The target was the bacterial sporulation transcriptional regulator SpoIIID: MQDYIEQRVVEIGKYILATRATVRQVARFFGVSKSTVHKDVTDRLPRINQKMAKEVKKVLEHNKAERHLRGGEATRQKFLRLRQKST

The starting nanobody, numbered sequentially along its chain, was: QVQLQESGGGLVQAGGSLRLSCAASGSISGRIAMTWYRQAPGKQREWVATMLSSGITFYASSVEGRFTLSRDNAKNTVYLQMNSLKPEDTAVYYCNLFRRRVDYWGQGTQVTVSS

Computed backbone of the complex, before any changes:
């Protein structure tokens, strides 16, 4: 794995942990495809830092579960913006 | 291997400013990515701010608008400008760098904000 890919993968992991961003938000922020983000966090990150990968997975699973809650995506986006300012 | 050295901590009155530095030395190539954490007595270490290798920055909500990251790539140094300091900003501030599957930490610098 090339050094710049390892760096990107770890930076994506840190960003998700700090902001609780969704895969779509990460893709926009880093200028990569959603499929690249998914591969980075599900395939590459566990090989680089397994502990971080487990924590990132919890965030992404929590985000997915919240999409099924009453209040919809507008409420979730408000929480993401507020959490980004509070963390 | 990499060594990190924080500096710039001290005692300051509420409303004042400090600039922290984190200088990286050793086997460093490319643009420096750096994260600042802090730990107050009796509390868990908390994330403060991150600068990505791209230069993009993001901040904890408790410090956003008051703290600003900057970088000097020639000196392998990241700066944390802390303005409008509050007593709750009192902590030991640590810089952290992750490279080649290793977390590097500095020894920390004390920031004390008196009321």
């Amino acid at each position: 794995m090339q050094d710049y890919i390892e760096q990107r993968v770890v930076e994506i992991g840190k960003y998700i942990l700090a902001t609780r961003a969704t895969v779509r938000q990460v893709a926009r922020f880093f200028g990569v495809s959603k499929s690249t983000v998914h591969k980075d966090v599900t395939d590459r990150l566990p090989r680089i830092n397994q502990k971080m990968a487990k924590e990132v997975k919890k965030v992404l699973e929590h985000n997915k579960a919240e999409r099924h809650l009453r209040g919809g995506e507008a409420t979730r986006q408000k929480f993401l913006r507020l959490r980004q300012k509070s963390t | 291997q990499v060594q990190l050295q924080e500096s710039g901590g001290g005692l300051v009155q509420a409303g004042g400013s400090l600039r922290l530095s984190c200088a990286a030395s050793g086997s460093i190539s490319g643009r420096i990515a750096m994260t600042w954490y802090r730990q107050a007595p009796g509390k868990q270490r908390e994330w403060v701010a991150t600068m990505l290798s791209s230069g993009i920055t993001f901040y904890a909500s408790s410090v956003e608008g008051r703290f600003t990251l900057s970088r000097d790539n020639a000196k392998n140094t990241v700066y944390l400008q802390m303005n409008s300091l509050k007593p709750e900003d009192t902590a030991v501030y640590y810089c952290n760098l992750f490279r080649r599957r290793v977390d590097y930490w500095g020894q920390g610098t004390q920031v004390t904000v008196s009321s």

Every structure and binding effect here was computed rather than measured.

## Mutant 1

Ala33Leu/Arg101Leu probably improved binding. In CDR1, alanine had only grazed the target, while leucine packed against its Glu11 and Lys14. In CDR3, Leu101 gave up arginine's salt bridge to target Glu6 but lay against that residue and Ile48. The pose shifted, and added nonpolar contact may have outweighed the lost charge pairing. This became the current lead.

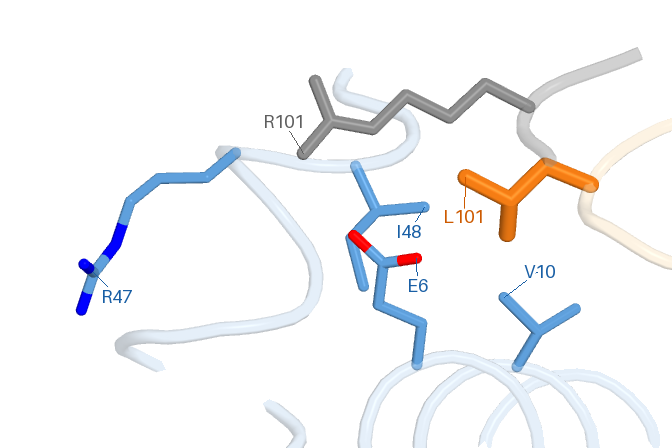
Arg101Leu near target Glu6, Val10, Arg47 and Ile48, with the old side chain gray, the new one orange and target residues blue. Dashes in these pictures mark polar contacts in a single prediction; the text follows the consensus of the predictions, so the two can differ.

## Mutant 2

My read on Asn96Lys/Phe98Val was a large predicted loss in affinity. The CDR3 phenylalanine had covered target Gln7, Val10 and Lys14. Valine is much smaller, and Lys96 might have repelled Lys14, but with no reliable pose, both explanations remained guesses.

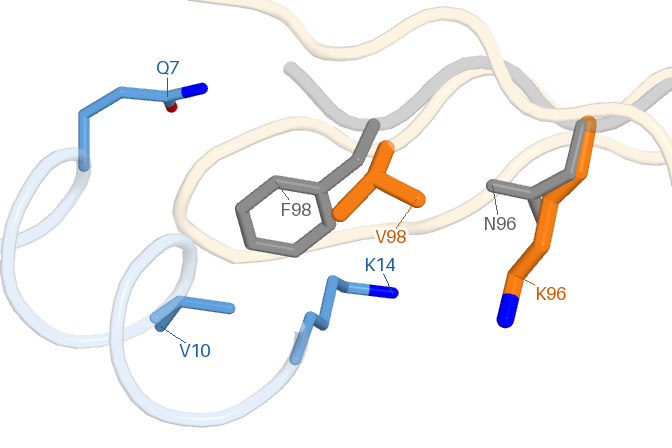
Asn96Lys/Phe98Val laid onto the earlier pose, with target Gln7, Val10 and Lys14.

## Mutant 3

For Thr50Ile/Leu52Asn, in CDR2, the predicted verdict was strongly stabilizing. Thr50 had made no lasting contact, whereas isoleucine packed against target Tyr15 and Phe29, a natural match for aromatic rings. Asn52 traded leucine's contacts with target Glu11 and Phe30 for packing and a backbone hydrogen bond at Phe29. As the pose shifted, binder Arg31 replaced Ser53 as Glu11's polar partner. Both mutations were carried forward.

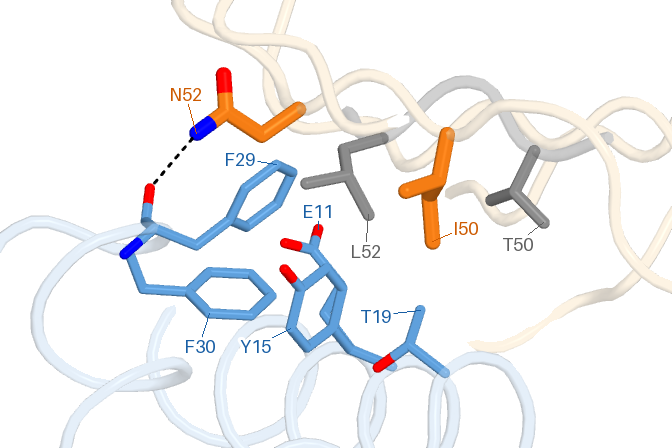
Thr50Ile/Leu52Asn with target Glu11, Tyr15, Phe29 and Phe30.

## Mutant 4

Compared with the current lead, Phe58Ile/Phe98Val showed a large loss of predicted affinity. Ile58, in CDR2, no longer reached target Thr19. Val98 kept its backbone hydrogen bond to target Gln7 but packed only against Lys14, suggesting that a short branched side chain could not replace the ring.

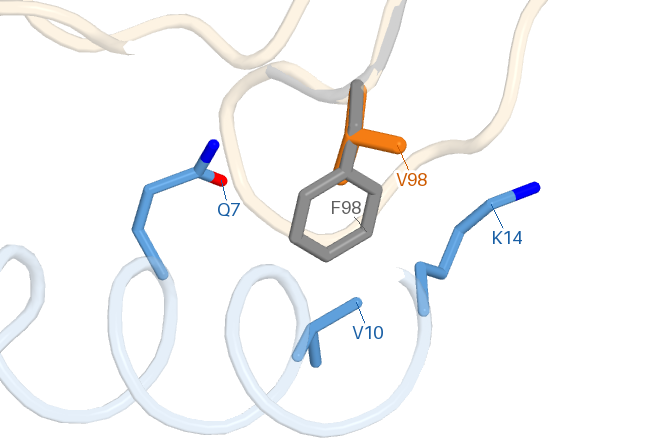
Phe98Val with target Gln7, Val10 and Lys14, the old binder laid onto the new pose.

## Mutant 5

The interface of Arg31Ile/Ile32Ser was likely far worse than the current lead's. Arginine had lain along target Gln7 and Arg8 and formed a salt bridge with Glu11; isoleucine made no consistent contact. Ser32 gained a hydrogen bond to Glu11, but CDR3 lost backbone bonds to Gln7, so the disturbance seemed to spread beyond CDR1.

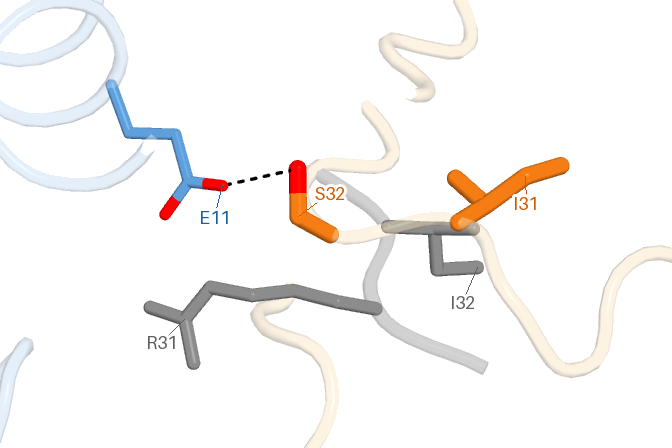
Arg31Ile/Ile32Ser with target Glu11, the old binder laid onto the new pose.

## Mutant 6

Arg31Tyr/Asn96Glu was predicted to bind much less tightly than the current lead. Tyrosine touched only target Tyr4, abandoning arginine's partners. Glu96 turned a glancing contact with target Lys14 into a salt bridge, which did not rescue the pair.

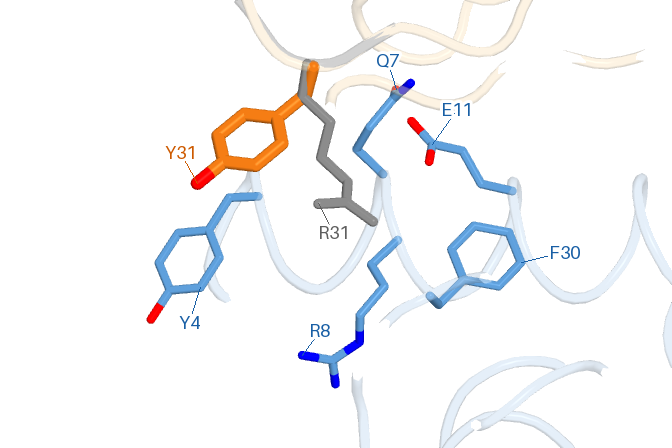
Arg31Tyr with target Tyr4, Gln7, Arg8 and Glu11.

## Mutant 7

Leu33Lys/Phe58Leu probably impaired binding severely. Lys33 replaced packing against target Glu11 with a salt bridge, while binder Arg31 lost its packing nearby. Leu58 kept target Tyr15 but lost Thr19 and Phe29. Perhaps the new charge pair could not repay the cost of shedding water and packing.

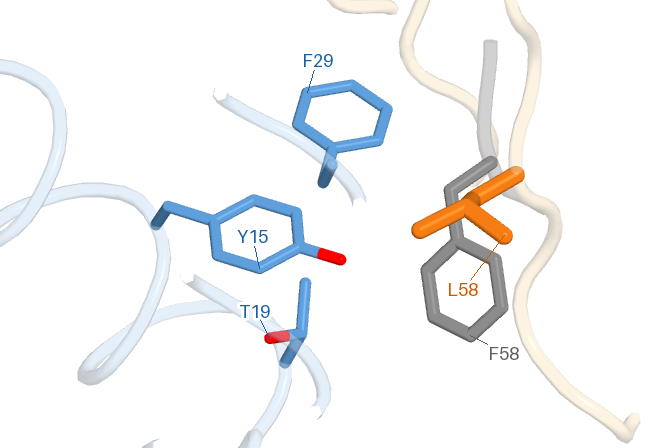
Phe58Leu with target Tyr15, Thr19 and Phe29.

## Mutant 8

I read Ile32Thr/Leu33Thr as a probable large loss in affinity. Position 32 stayed marginal to the interface. Thr33 hydrogen-bonded to target Glu11 instead of packing against it, and binder Arg31 again lost packing. As with lysine, this hinted that position 33 preferred nonpolar bulk.

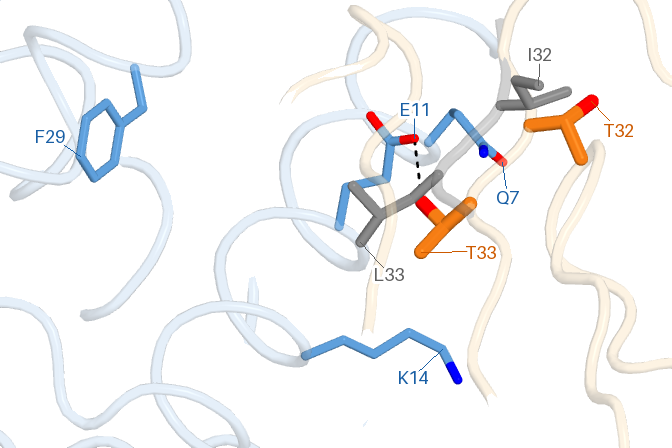
Ile32Thr/Leu33Thr with target Gln7, Glu11, Lys14 and Phe29.

## Mutant 9

Arg31Ile/Arg100Leu came out as strongly destabilizing in the prediction. Ile31 again lost arginine's contacts, and the backbone hydrogen bonds from binder positions 98 and 100 to target Gln7 disappeared. Both Ile31 mutants had thus loosened CDR3, although neither tested that mutation alone.

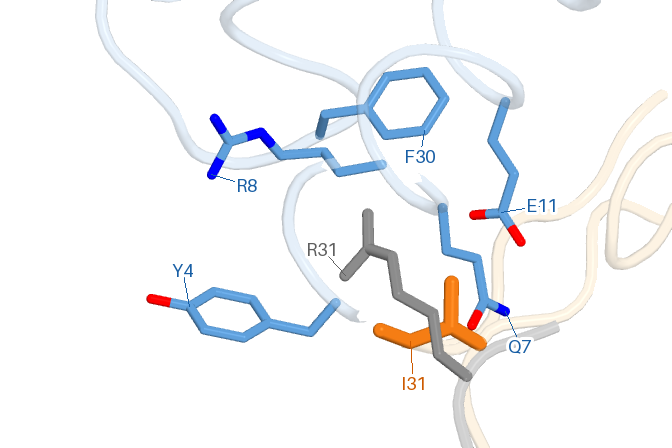
Arg31Ile with target Tyr4, Gln7, Arg8 and Glu11.

## Mutant 10

Against the current lead, Ile32Phe/Phe58Gln showed a gain in predicted affinity. Gln58 lost target Thr19 but kept Phe29 and hydrogen-bonded to Tyr15, something phenylalanine's ring could not do. Phe32, like isoleucine, merely brushed the target, while neighboring Leu33 now reached target Phe29. Either mutation could have helped, and the pair became the current lead.

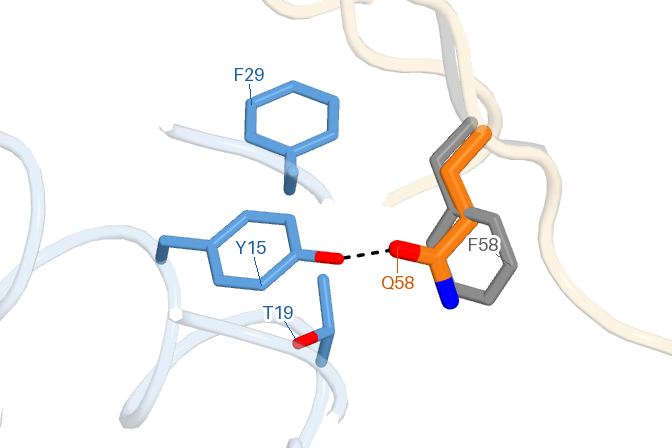
Phe58Gln with target Tyr15, Thr19 and Phe29.

## Mutant 11

Phe32Ile/Leu101Arg likely made a poorer interface than the current lead. Ile32 remained peripheral. Arg101 restored the salt bridge to target Glu6 but lost leucine's packing and backbone hydrogen bond at Gln7, and binder Phe98 lost its bond there too. Holding Gln7 may have mattered more than pairing charges.

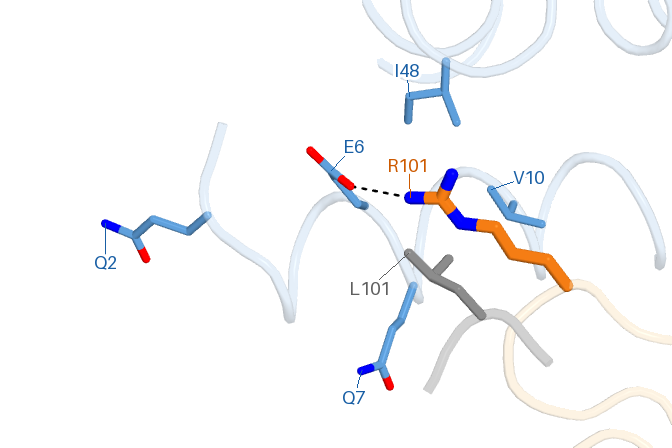
Leu101Arg with target Glu6, Gln7 and Val10.

## Mutant 12

Arg31Pro/Ile56Ser was expected to bind about as tightly as the current lead, which stayed in place. Proline gave up the salt bridge to target Glu11 and most packing. In CDR2, Ser56 kept isoleucine's contact with target Phe29 and added a hydrogen bond to its backbone. That bond may have compensated, or proline may have suited the loop; either way, Arg31 appeared replaceable.

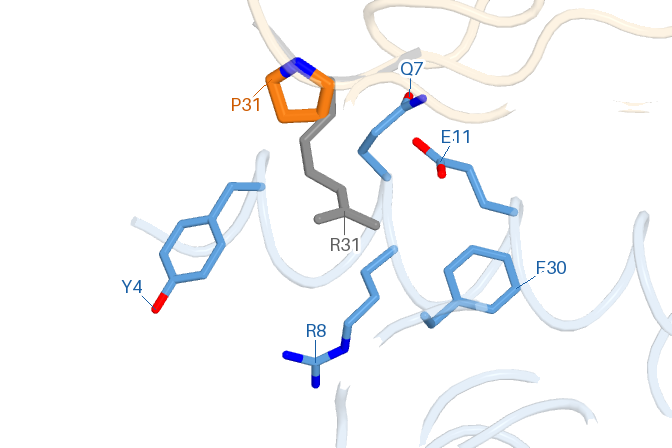
Arg31Pro with target Tyr4, Gln7, Arg8 and Glu11.

## Mutant 13

Phe32Asn/Gln58Leu probably weakened binding. Asn32 made the same faint contacts as phenylalanine. Leu58 packed against target Tyr15 and Thr19 but lost Phe29 and the Tyr15 hydrogen bond, consistent with this site favoring glutamine over aliphatic side chains.

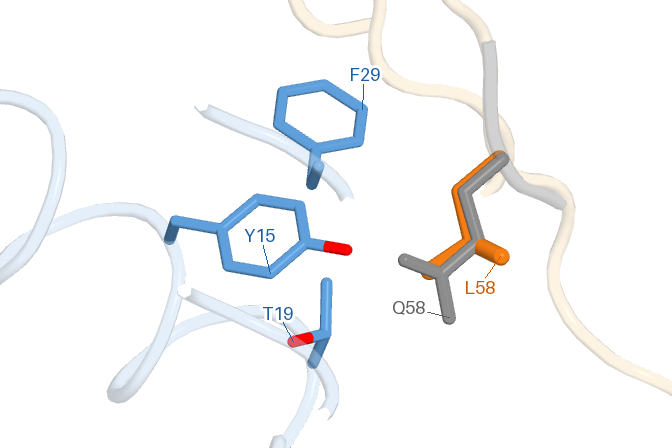
Gln58Leu with target Tyr15, Thr19 and Phe29.

## Mutant 14

My reading of Leu33Ala/Phe98Tyr was a probable loss in affinity. Leucine had spanned target Glu11, Phe29 and Phe30, whereas alanine scarcely reached Glu11. Tyr98 kept most of phenylalanine's contacts, except Glu11. The pose shifted and binder Arg31 lost packing, perhaps for want of Leu33's support.

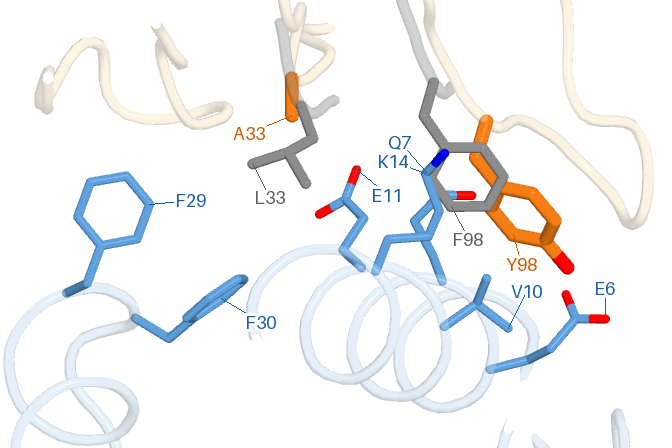
Leu33Ala/Phe98Tyr with target Gln7, Val10, Glu11, Lys14, Phe29 and Phe30.

## Mutant 15

The computed verdict on Leu33Ala/Leu101Arg, restoring both starting residues, was strongly destabilizing. Ala33 again lost the target's Phe29 and Phe30, and Arg101 again exchanged Gln7 contacts for the Glu6 salt bridge. The two leucines, as a pair, apparently still mattered.

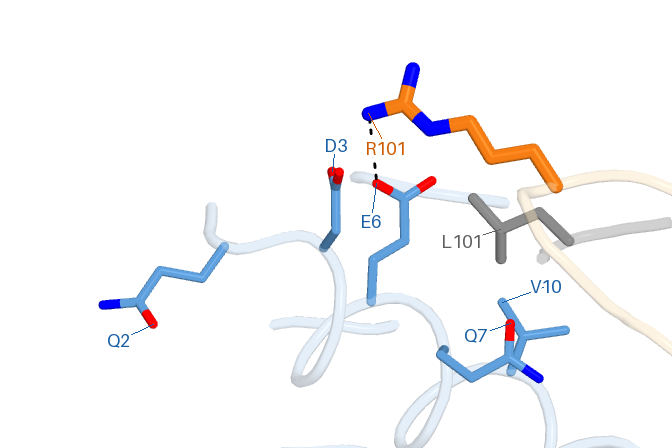
Leu101Arg with target Glu6, Gln7 and Val10.

## Mutant 16

Relative to the current lead, Phe98Tyr/Leu101Phe showed lower predicted affinity. Both rings still packed against the target, but binder positions 98, 100 and 101 all lost their backbone hydrogen bonds to its Gln7. The extra bulk may have displaced CDR3.

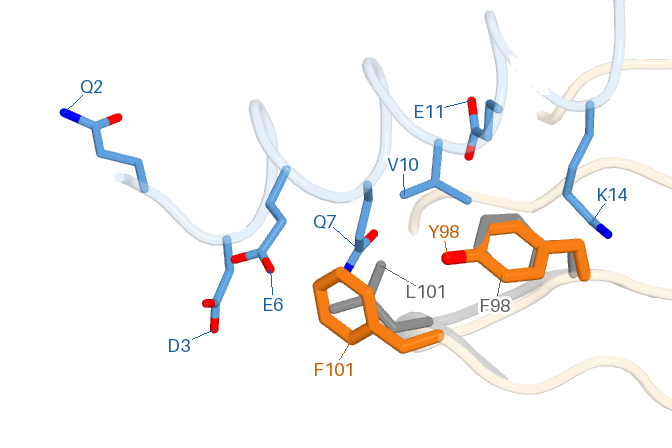
Phe98Tyr/Leu101Phe with target Glu6, Gln7, Val10, Glu11 and Lys14.

## What the predictions favored

The best design was mutant 10, carrying Ile32Phe/Ala33Leu/Thr50Ile/Leu52Asn/Phe58Gln/Arg101Leu. It had a confidently modelled interface and was predicted to bind far better than the start.

Its sequence was: QVQLQESGGGLVQAGGSLRLSCAASGSISGRFLMTWYRQAPGKQREWVAIMNSSGITQYASSVEGRFTLSRDNAKNTVYLQMNSLKPEDTAVYYCNLFRRLVDYWGQGTQVTVSS

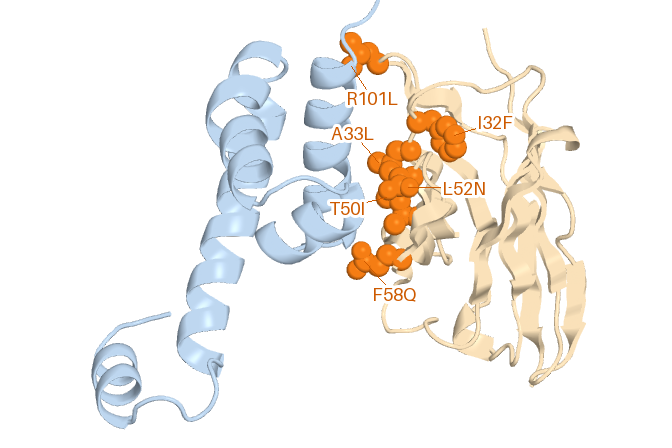
The final complex, with the target pale blue, the binder pale orange and side chains that differ from the start as orange spheres.

Mutations always came in pairs, so single-position preferences remained inferences. Around the target's Tyr15 and Phe29, the predictions favored nonpolar packing from binder Ile50, with hydrogen bonds from Asn52 and Gln58. Binder Leu33 linked that aromatic patch to target Glu11, and framework Trp47 held target Ala18 and Thr19. Along the target helix from Glu6 to Lys14, they favored phenylalanine at binder position 98 and leucine at 101, with the CDR3 backbone bonded to Gln7 and binder Asp103 paired with Lys14.

Binder Arg31 contacted the same helix, though proline was tolerated there alongside Ser56. Phe32 belonged to the best design, but its faint contacts did not explain any benefit.

The predictions argued against small or polar residues at binder position 33, isoleucine or tyrosine at 31, isoleucine or leucine at 58, valine or tyrosine at 98, and arginine or phenylalanine at 101. Above all, they disfavored giving up packing and backbone hydrogen bonds for a new salt bridge.